# Designing an antibody Fv against a Kytococcus acetyltransferase

The target is a predicted acetyltransferase from Kytococcus: MSEVTIRSNPETSRYEALLDGEVVGLADYRLAGQTMEITHTETDAGHQGQGIAGQVVRTALDDARSKGLSVIPTCPYVENWISEHPDYQDLLAEKR

The starting binder is an antibody Fv: VH: EVQLVESGGGLVQPGRSLRLSCAASGFDFDYGNMHWVRQAPGKGLEWVSGINGILGRTDYADSVKGRFTISRDNAKNSLYLQMNSLRAEDTALYYCAKDEFSDSDDPRYLAYWGQGTLVTVSS VL: DIQMTQSPSSLSASVGDRVTITCRASQSIGISLNWFQHKPGKAPKLLIYGASSLQSGVPSRFSGSGSGTDFTLTISSLQPEDFATYYCQQSYFYTPTTFGQGTKLEIK

Folding the sequences together gives this model.
């Protein structure tokens, strides 16, 4: 059974989900000072509905926490993901 | 449990204003995405407006842009819809709704709804 | 705006029938399609989200399928409580979200 793995690709400023060597999901980011802005997410059309975007986002947020970064979830998917995951809400750069 | 209770509906003349309220409980309102959806008599459901919890982004249906303003007061766990320059076609039952989000790459869906508050715009 | 067209507008059926309702989007929306049941005097009830995922507490006789522009809601064996109006809704992330015009399911 193939399993998705998530990697950081700092050369293109994104996290990538890989299945059988193919990129099937991604999250783009921009770093500014101590803040990671996650600007875009995408899941390959043939792999939608499998939770790939959630895995990419979780990895990105876990990585941001490990690096002491706060997060701006400009991507609507990421904003919605964080809204339903209380354990990640402390990462928000602007707490409201 | 999630509860949404609308209020502020009533009879109002065309050109006038009305403000709807929605009292929310049973979830962390500060991060919840909230929506207004309406149904005119004999018609289907129409999404009116939405406001996100984290970034506060708002959006509106074309039919109400420039006339309606969605807002929230997190201290009061309340959602509002300010309706200006009301028209007869704004007559409807107005629902407050909260979306939920699936991890499955699907954006969101309106999982919870209030009972609705009736707005009638007539001379 | 993404326009949603349901077919048929109304439908008469008997208890026990298999019922199919379709929804077409004016552009591809992936799987961002939800189905609602609406009865007079009640709030709309979510049945299916993400084209095919069954909401908690919804009977398994309801199912959804499709992706892209064409979507289907199926009721495998119609029950008396299923007579209602059904709406599809696109929930593509980029608002405005829109509903189909509805399909009224009536007892034959």
């Amino acid at each position: 059974m193939s399993e998705v793995t998530i990697r950081s690709n700092p050369e293109t400023s994104r996290y990538e989900a890989l299945l059988d060597g193919e990129v099937v999901g991604l999250a783009d980011y921009r770093l500014a000072g101590q803040t990671m802005e996650i600007t875009h997410t995408e899941t390959d059309a043939g792999h939608q509905g499998q939770g790939i975007a959630g895995q990419v986002v979780r990895t990105a947020l876990d990585d941001a926490r490990s690096k002491g970064l706060s997060v701006i979830p400009t991507c609507p998917y990421v904003e919605n993901w964080i809204s339903e995951h209380p354990d990640y809400q402390d990462l928000l750069a602007e707490k409201r | 449990e999630v509860q949404l209770v609308e209020s502020g509906g009533g009879l109002v003349q065309p050109g006038r204003s009305l403000r709807l309220s929605c009292a929310a409980s049973g979830f962390d309102f500060d991060y919840g995405n909230m929506h207004w959806v309406r149904q005119a008599p004999g018609k289907g459901l129409e999404w009116v407006s939405g406001i996100n919890g984290i970034l506060g982004r708002t959006d509106y249906a074309d039919s109400v842009k420039g006339r309606f303003t969605i807002s929230r007061d997190n201290a009061k766990n309340s959602l509002y819809l300010q309706m200006n320059s009301l028209r007869a076609e704004d007559t409807a039952l107005y629902y407050c709704a909260k979306d939920e989000f699936s991890d499955s790459d699907d954006p969101r869906y309106l999982a919870y709804w209030g009972q609705g508050t009736l707005v009638t715009v007539s001379s | 705006d993404i326009q949603m067209t349901q077919s048929p507008s109304s439908l008469s059926a008997s208890v026990g029938d298999r019922v199919t309702i379709t929804c077409r989007a004016s552009q591809s929306i992936g799987i961002s399609l939800n189905w609602f049941q609406h009865k007079p005097g009640k709030a709309p009830k979510l049945l299916i989200y993400g084209a095919s995922s069954l909401q908690s507490g919804v009977p398994s006789r309801f199912s959804g399928s499709g992706s892209g522009t064409d979507f289907t809601l199926t009721i495998s064996s119609l029950q008396p409580e299923d007579f209602a109006t059904y709406y599809c809704q696109q929930s593509y992330f980029y608002t405005p979200t829109t509903f189909g015009q509805g399909t009224k399911l009536e007892i034959k």

Every structure and binding effect here is predicted by computer, not measured. Numbering is sequential along each chain and follows no antibody scheme. Binder residues carry the prefix VH or VL; unprefixed residues belong to the target.

The site centres on a helical stretch from P76 to E84, flanked by loops and bearing two acids, E79 and E84. In CDR-H2, VH I54 and VH L55 pack around E79, while VH N52 hydrogen-bonds to it and VH R57 pairs with its charge. In CDR-H1, VH Y31 rests on S83, Q89 and L92, and VH N33 hydrogen-bonds to N80. CDR-H3 sets VH F101 against Y77, N80 and W81.

Each step modifies the incumbent, the best design so far, and is compared with it.

## 1. VH I54Q and VH E100H

With VH I54Q and VH E100H, predicted affinity is much lower. The isoleucine lies against E79, I82, S83 and L92, while the glutamate sits near the like-charged E84. The variant cannot be placed reliably. Putting polar glutamine on a largely nonpolar patch may outweigh any relief of repulsion.

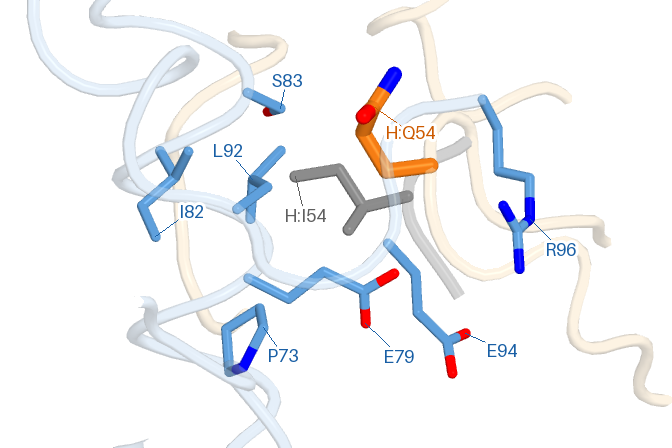
VH I54Q overlaid on the earlier pose near E79, I82 and L92, with the old side chain gray, the new one orange and target residues blue. Each close-up shows one of several predicted models, with close polar atoms joined by dashes; some don't hold up in repeat predictions, and the text doesn't count them.

## 2. VL F93H

VL F93H leaves predicted affinity essentially unchanged. This CDR-L3 phenylalanine touches P76, Y77 and N80, whereas histidine makes no lasting contact, so that packing seems dispensable. The starting design remains the incumbent.

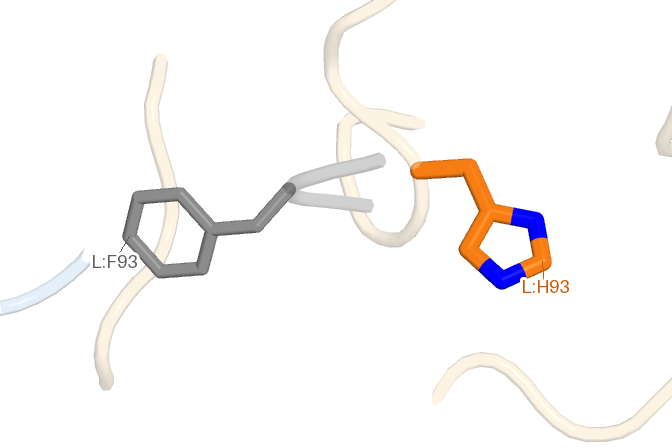
VL F93H, with the old binder overlaid on the new pose and no target residue near enough to draw.

## 3. VH D28S, VH I54V, VH L55D and VH D103F

Combining VH D28S, VH I54V, VH L55D and VH D103F is predicted to diminish binding sharply. Both original aspartates only graze the target, but VH I54 and VH L55 pack against it. No dependable pose emerges. Plausibly, valine underfills its patch and the new aspartate repels E79.

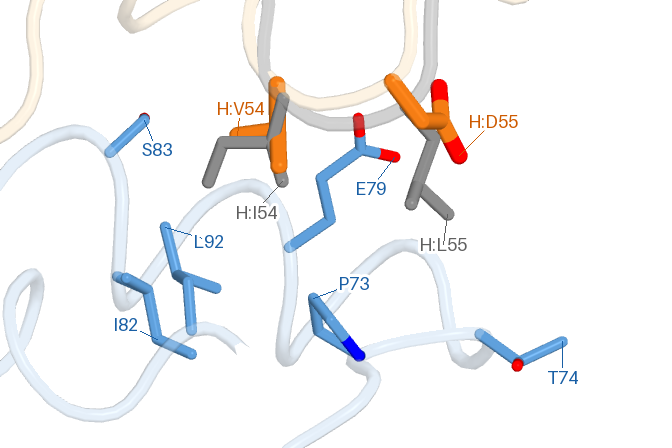
VH I54V and VH L55D overlaid on the earlier pose near P73, E79 and I82.

## 4. VH R57K and VL Y92M

Predicted affinity is higher with VH R57K and VL Y92M, and both enter the incumbent. Arginine's salt bridge to E79 and hydrogen bond to the T74 backbone disappear, and lysine finds no regular partner in this model. Neither residue at VL position 92 holds a contact.

Meanwhile, E79 trades its hydrogen bonds with VH N52 and the VH L55 backbone for bonds with VH N33 and the backbones of VH G53 and VH I54. This rearrangement may help, but the contacts do not clearly explain the gain.

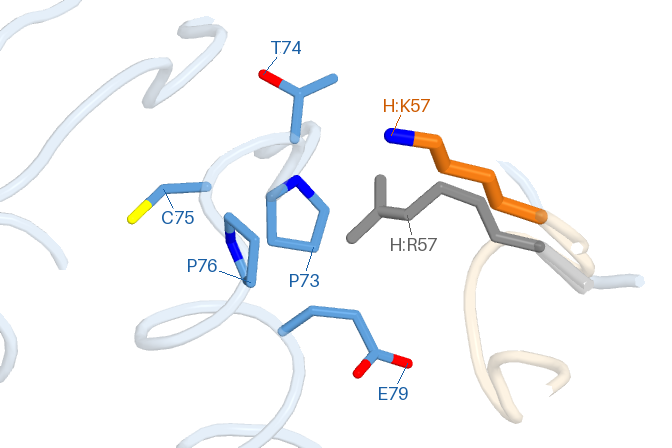
VH R57K beside T74, P76 and E79.

## 5. VH F101G

VH F101G is predicted to diminish binding greatly. The phenylalanine lies against Y77, N80, W81 and E84; with glycine, the complex becomes uncertain. This lone substitution shows that the position matters, probably because glycine both removes aromatic packing and loosens CDR-H3.

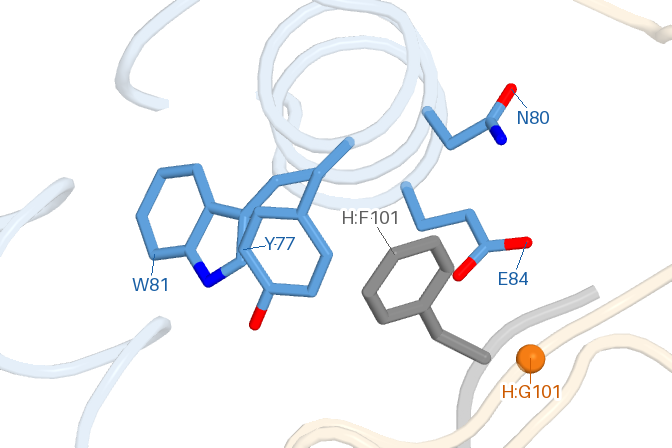
VH F101G beside Y77, N80, W81 and E84.

## 6. VH S102D, VH S104Y, VH P107N and VL P96Y

Together, VH S102D, VH S104Y, VH P107N and VL P96Y are predicted to boost binding, and all are carried forward. Where VH S104 merely brushes G51, tyrosine packs against Q50 and G51. The other substituted positions make no consistent contact before or after.

A flat ring suits the exposed backbone of a glycine-rich loop, but replacing the prolines may also reshape the binder, so credit cannot be assigned. Elsewhere, the E79 hydrogen bonds exchanged in step 4 switch back, and VH D99 comes near the like-charged E84.

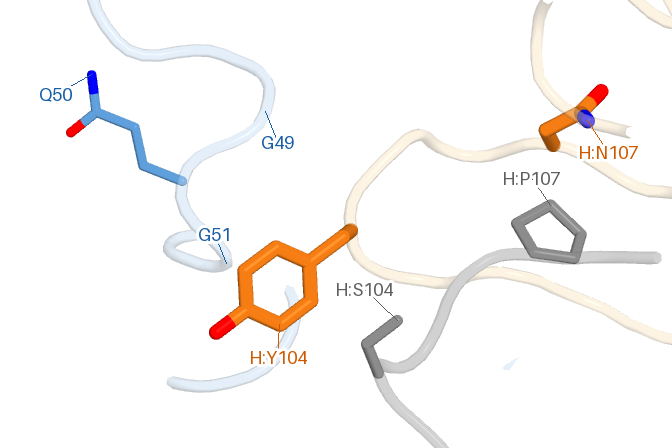
VH S104Y and VH P107N near G49, Q50 and G51, with the old binder overlaid on the new pose.

## 7. VH K98H and VH R108Y

VH K98H with VH R108Y gives far lower predicted affinity. In the incumbent, these CDR-H3 residues only skim E84 and N80, respectively, and the variant has no trustworthy pose. Such light contacts explain little, though losing positive charge near an acidic helix may hurt.

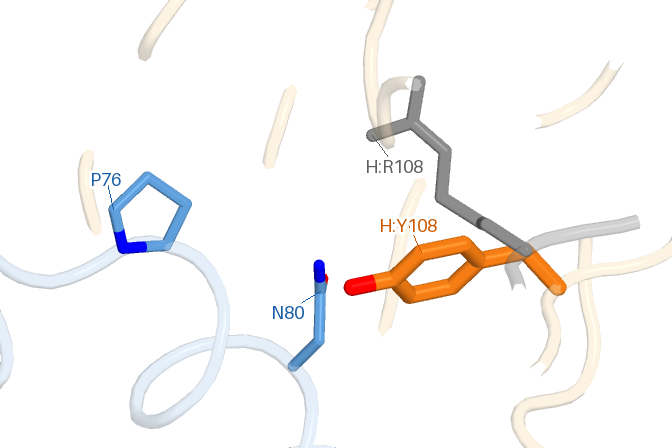
VH R108Y overlaid on the earlier pose near P76 and N80.

## 8. VH Y31T, VH L55D, VH Y104F and VH D106Q

The set VH Y31T, VH L55D, VH Y104F and VH D106Q is predicted to diminish binding severely. Each original residue provides packing: VH Y31 on Q89 and L92, VH L55 on P73 and E79, VH Y104 on Q50 and G51, and VH D106 on Y77. The new contacts are unresolved. As in step 3, an aspartate beside E79 is one suspect among several.

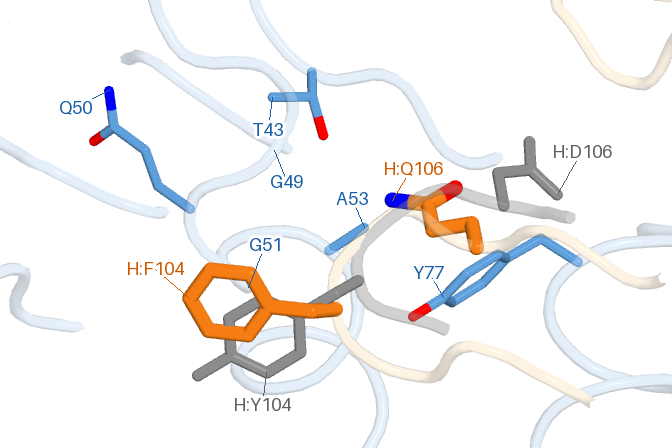
VH Y104F and VH D106Q near Q50, G51 and Y77.

## 9. VH Y31N, VH E100N, VH F101Y and VL Y94L

Predicted affinity is far lower after VH Y31N, VH E100N, VH F101Y and VL Y94L. VH E100 hardly reaches E84, but the others are packed aromatics, including VL Y94 against P76. The variant finds no convincing orientation, perhaps because several ring contacts are disturbed at once.

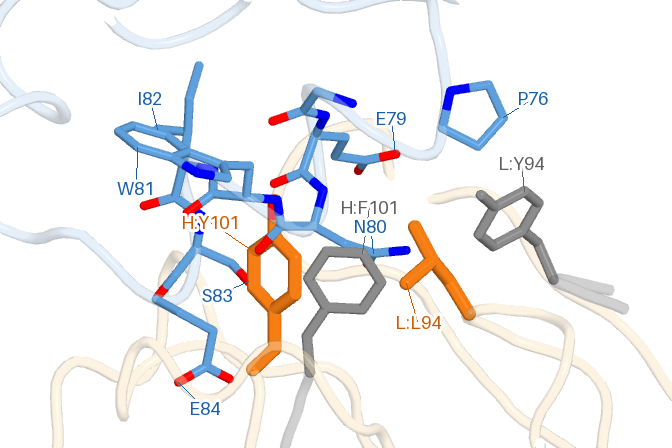
VH F101Y and VL Y94L overlaid on the earlier pose near P76, N80 and W81.

## 10. VH D30P, VH Y31F, VH N33E and VH D99I

Introducing VH D30P, VH Y31F, VH N33E and VH D99I makes predicted affinity much lower. VH D30 only grazes R96, yet proline could distort CDR-H1, where VH Y31 packs and VH N33 bonds to N80. Glutamate also adds charge near the acidic helix. Any benefit of removing VH D99 from beside E84 is hidden, and the pose is too uncertain to interpret.

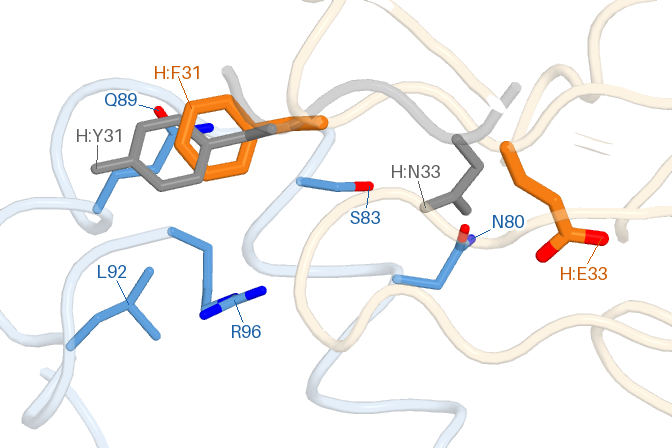
VH Y31F and VH N33E near N80, Q89 and L92.

## 11. VH F101Y and VH D103T

Pairing VH F101Y with VH D103T is predicted to diminish binding strongly. In the incumbent, both positions pack against Y77 and W81. VH D103 also hydrogen-bonds to W81 and, through its backbone, to Y77. No reliable complex is obtained. Tyrosine's hydroxyl may crowd a snug site, or threonine may fail to reproduce the bond to W81.

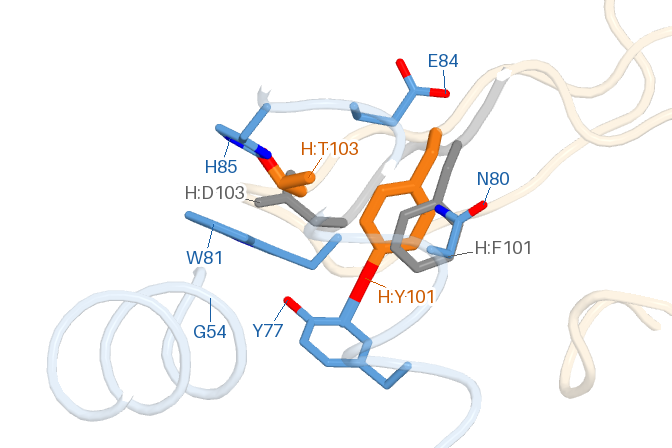
VH F101Y and VH D103T near Y77, W81 and E84.

## 12. VH N33D

With VH N33D alone, predicted affinity is much lower. Asparagine's hydrogen bond to N80 gives way to a negative charge near E79, which loses its contacts with VH L55 and its hydrogen bond to VH N52. New backbone bonds, from VH I54 to E79 and VH Y104 to G51, do not compensate.

Aspartate has nearly the shape of asparagine but is charged and lacks the amide donor. The penalty therefore probably reflects chemistry more than size, consistent with VH N33E in step 10.

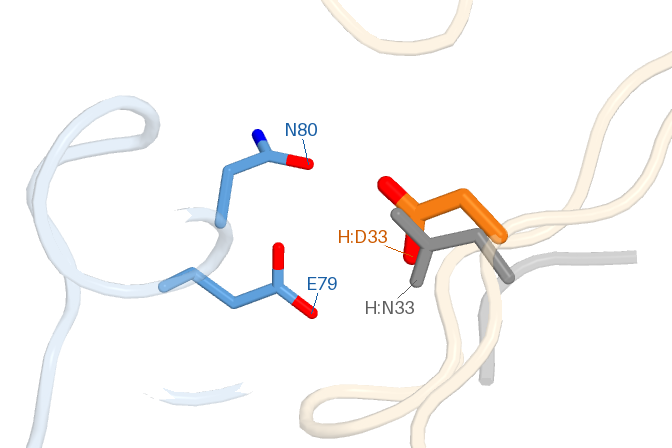
VH N33D beside E79 and N80.

## 13. VH N52H and VH L55I

VH N52H and VH L55I are predicted to diminish binding greatly. Both original residues pack against E79 and hydrogen-bond to it, the leucine through its backbone. The variant's placement is unclear. A bulkier histidine, or isoleucine's branch next to the backbone, could upset this close fit.

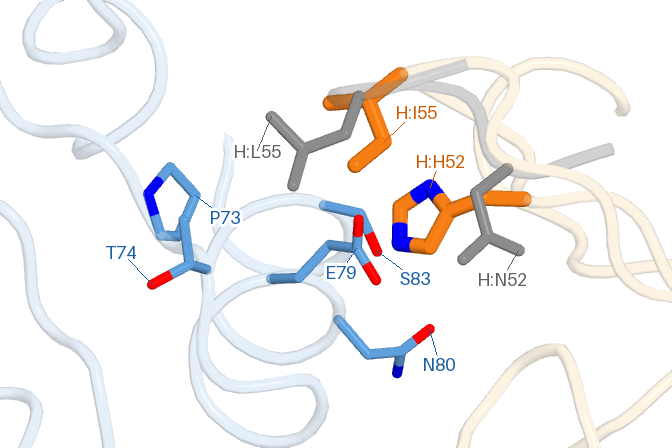
VH N52H and VH L55I near P73, E79 and N80.

## 14. VH I54F, VH F101N, VH D103E and VH R108S

Far lower predicted affinity follows VH I54F, VH F101N, VH D103E and VH R108S. The arginine is peripheral, but the other changes affect both the I82 and L92 patch and the Y77 and W81 surface. Without a credible pose, crowding at the first and lost packing at the second remain conjectures.

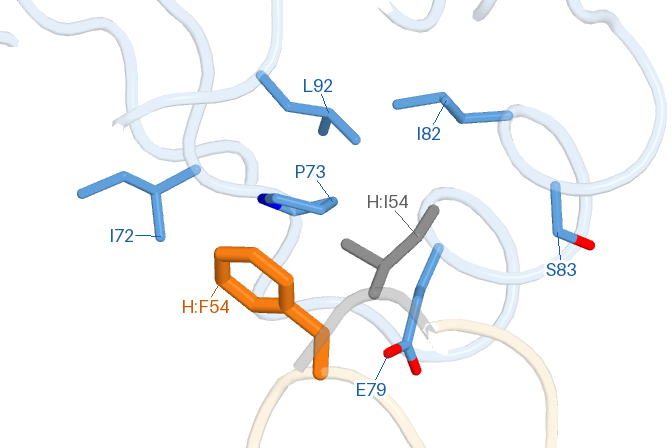
VH I54F near P73, I82 and L92.

## 15. VH L55F and VL Y94T

For VH L55F with VL Y94T, predicted affinity is much lower. The leucine rests on P73 and E79 and the tyrosine on P76; their replacements cannot be located with confidence. Phenylalanine may be too bulky, while threonine offers no ring to lay against proline.

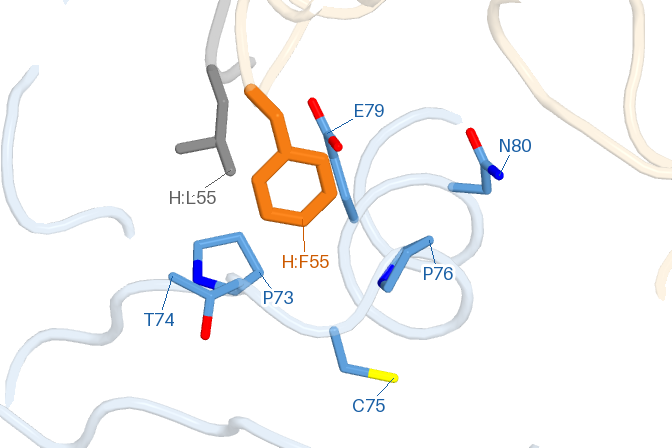
VH L55F overlaid on the earlier pose near P73, P76 and E79.

## 16. VH G53E, VH I54Y, VH Y104Q and VH D106W

Jointly, VH G53E, VH I54Y, VH Y104Q and VH D106W are predicted to diminish binding sharply. The glycine scarcely meets R96, but its flexibility may help CDR-H2 turn. The other substitutions enlarge side chains facing I82 and Y77 and remove the ring against Q50 and G51. No clear binding mode remains to separate these effects.

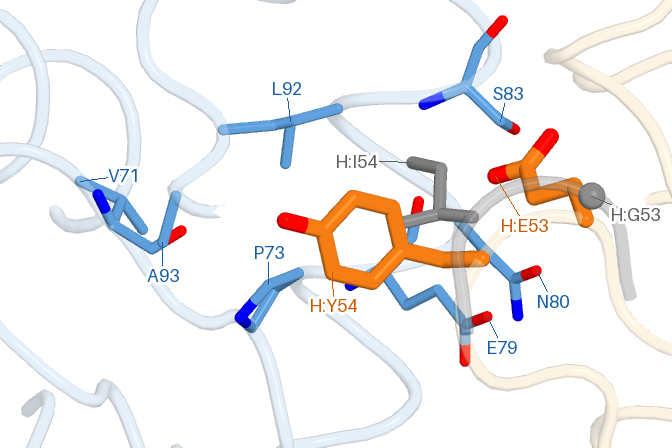
VH I54Y and VH G53E overlaid on the earlier pose near P73, E79 and L92.

## 17. VH N52I, VH G53D, VH D103F and VL Y94L

Predicted affinity is far lower with VH N52I, VH G53D, VH D103F and VL Y94L. Nonpolar side chains replace hydrogen-bond partners of E79 and W81, an acid enters CDR-H2, and the ring against P76 is removed. Any of these could contribute, and the modelled geometry is unreliable.

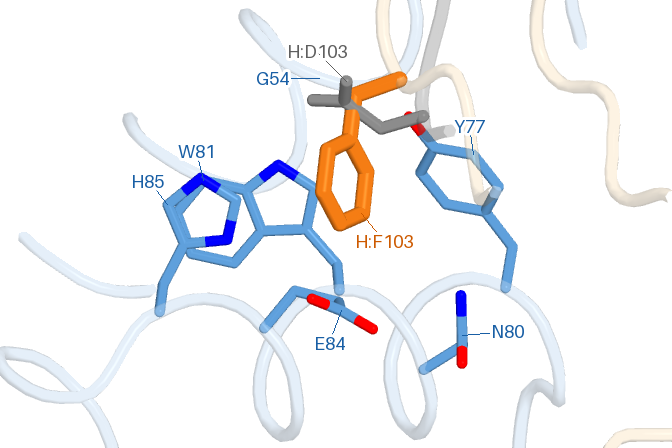
VH D103F near G54, Y77, W81 and H85.

## 18. VH D105L

VH D105L is predicted to boost binding and joins the incumbent. The aspartate only brushes G49, and leucine makes no persistent contact, so direct packing does not explain the gain. Elsewhere, the VH Y31 backbone gains a hydrogen bond to S83. Removing a charge from the acid-rich CDR-H3 may ease repulsion within the loop or with the target.

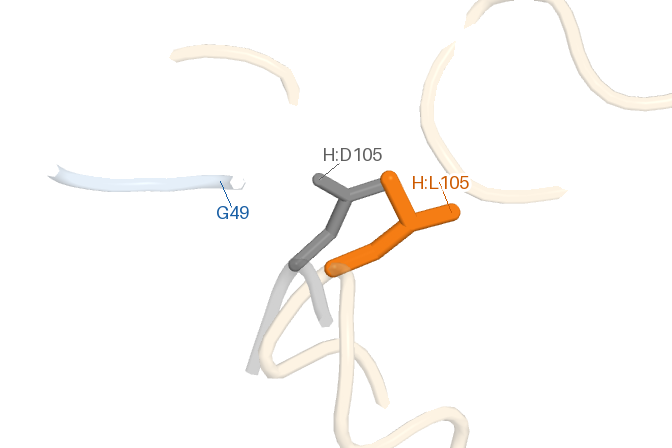
VH D105L beside G49.

## The resulting design

The best design carries VH R57K, VH S102D, VH S104Y, VH D105L, VH P107N, VL Y92M and VL P96Y. Its predicted affinity is much higher than the starting design's, and its interface is modelled with confidence. In this model, VH K57 does form a salt bridge with E79, and VH Y104 hydrogen-bonds to the G49 backbone.

Its sequence is: VH: EVQLVESGGGLVQPGRSLRLSCAASGFDFDYGNMHWVRQAPGKGLEWVSGINGILGKTDYADSVKGRFTISRDNAKNSLYLQMNSLRAEDTALYYCAKDEFDDYLDNRYLAYWGQGTLVTVSS VL: DIQMTQSPSSLSASVGDRVTITCRASQSIGISLNWFQHKPGKAPKLLIYGASSLQSGVPSRFSGSGSGTDFTLTISSLQPEDFATYYCQQSMFYTYTTFGQGTKLEIK

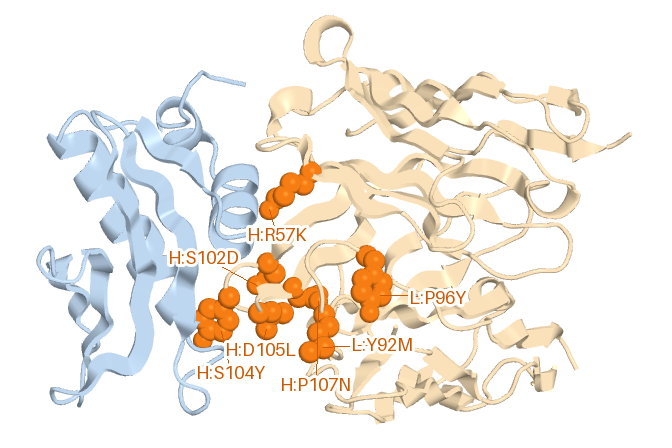
The whole final complex, with the target pale blue, the binder pale orange and side chains that differ from the start as orange spheres.

## What this target wants from a binder

The predictions favor phenylalanine at VH 101 against Y77 and W81, and neutral asparagine at VH 33 to bond with N80. They also prefer leucine to aspartate at VH 105. Single substitutions support each of these choices.

The remaining preferences are less certain, because they rest on contacts and combined substitutions. In CDR-H2, the models favor aliphatic VH I54 and VH L55 on the surface around P73, with the amide of VH N52 and the positive charge of VH K57 meeting E79. VH D103 supplies a hydrogen-bond acceptor for W81, and VH D106 rests on Y77. Tyrosines cover the edges: VH Y31 on Q89 and L92, VH Y104 on the loop from G49 to G51, and VL Y94 on P76 and Y77.

The predictions argue against adding acids near E79, especially at VH 33 and possibly at VH 55. They also discourage resizing the packed CDR-H2 side chains and stripping the ring from VH 101.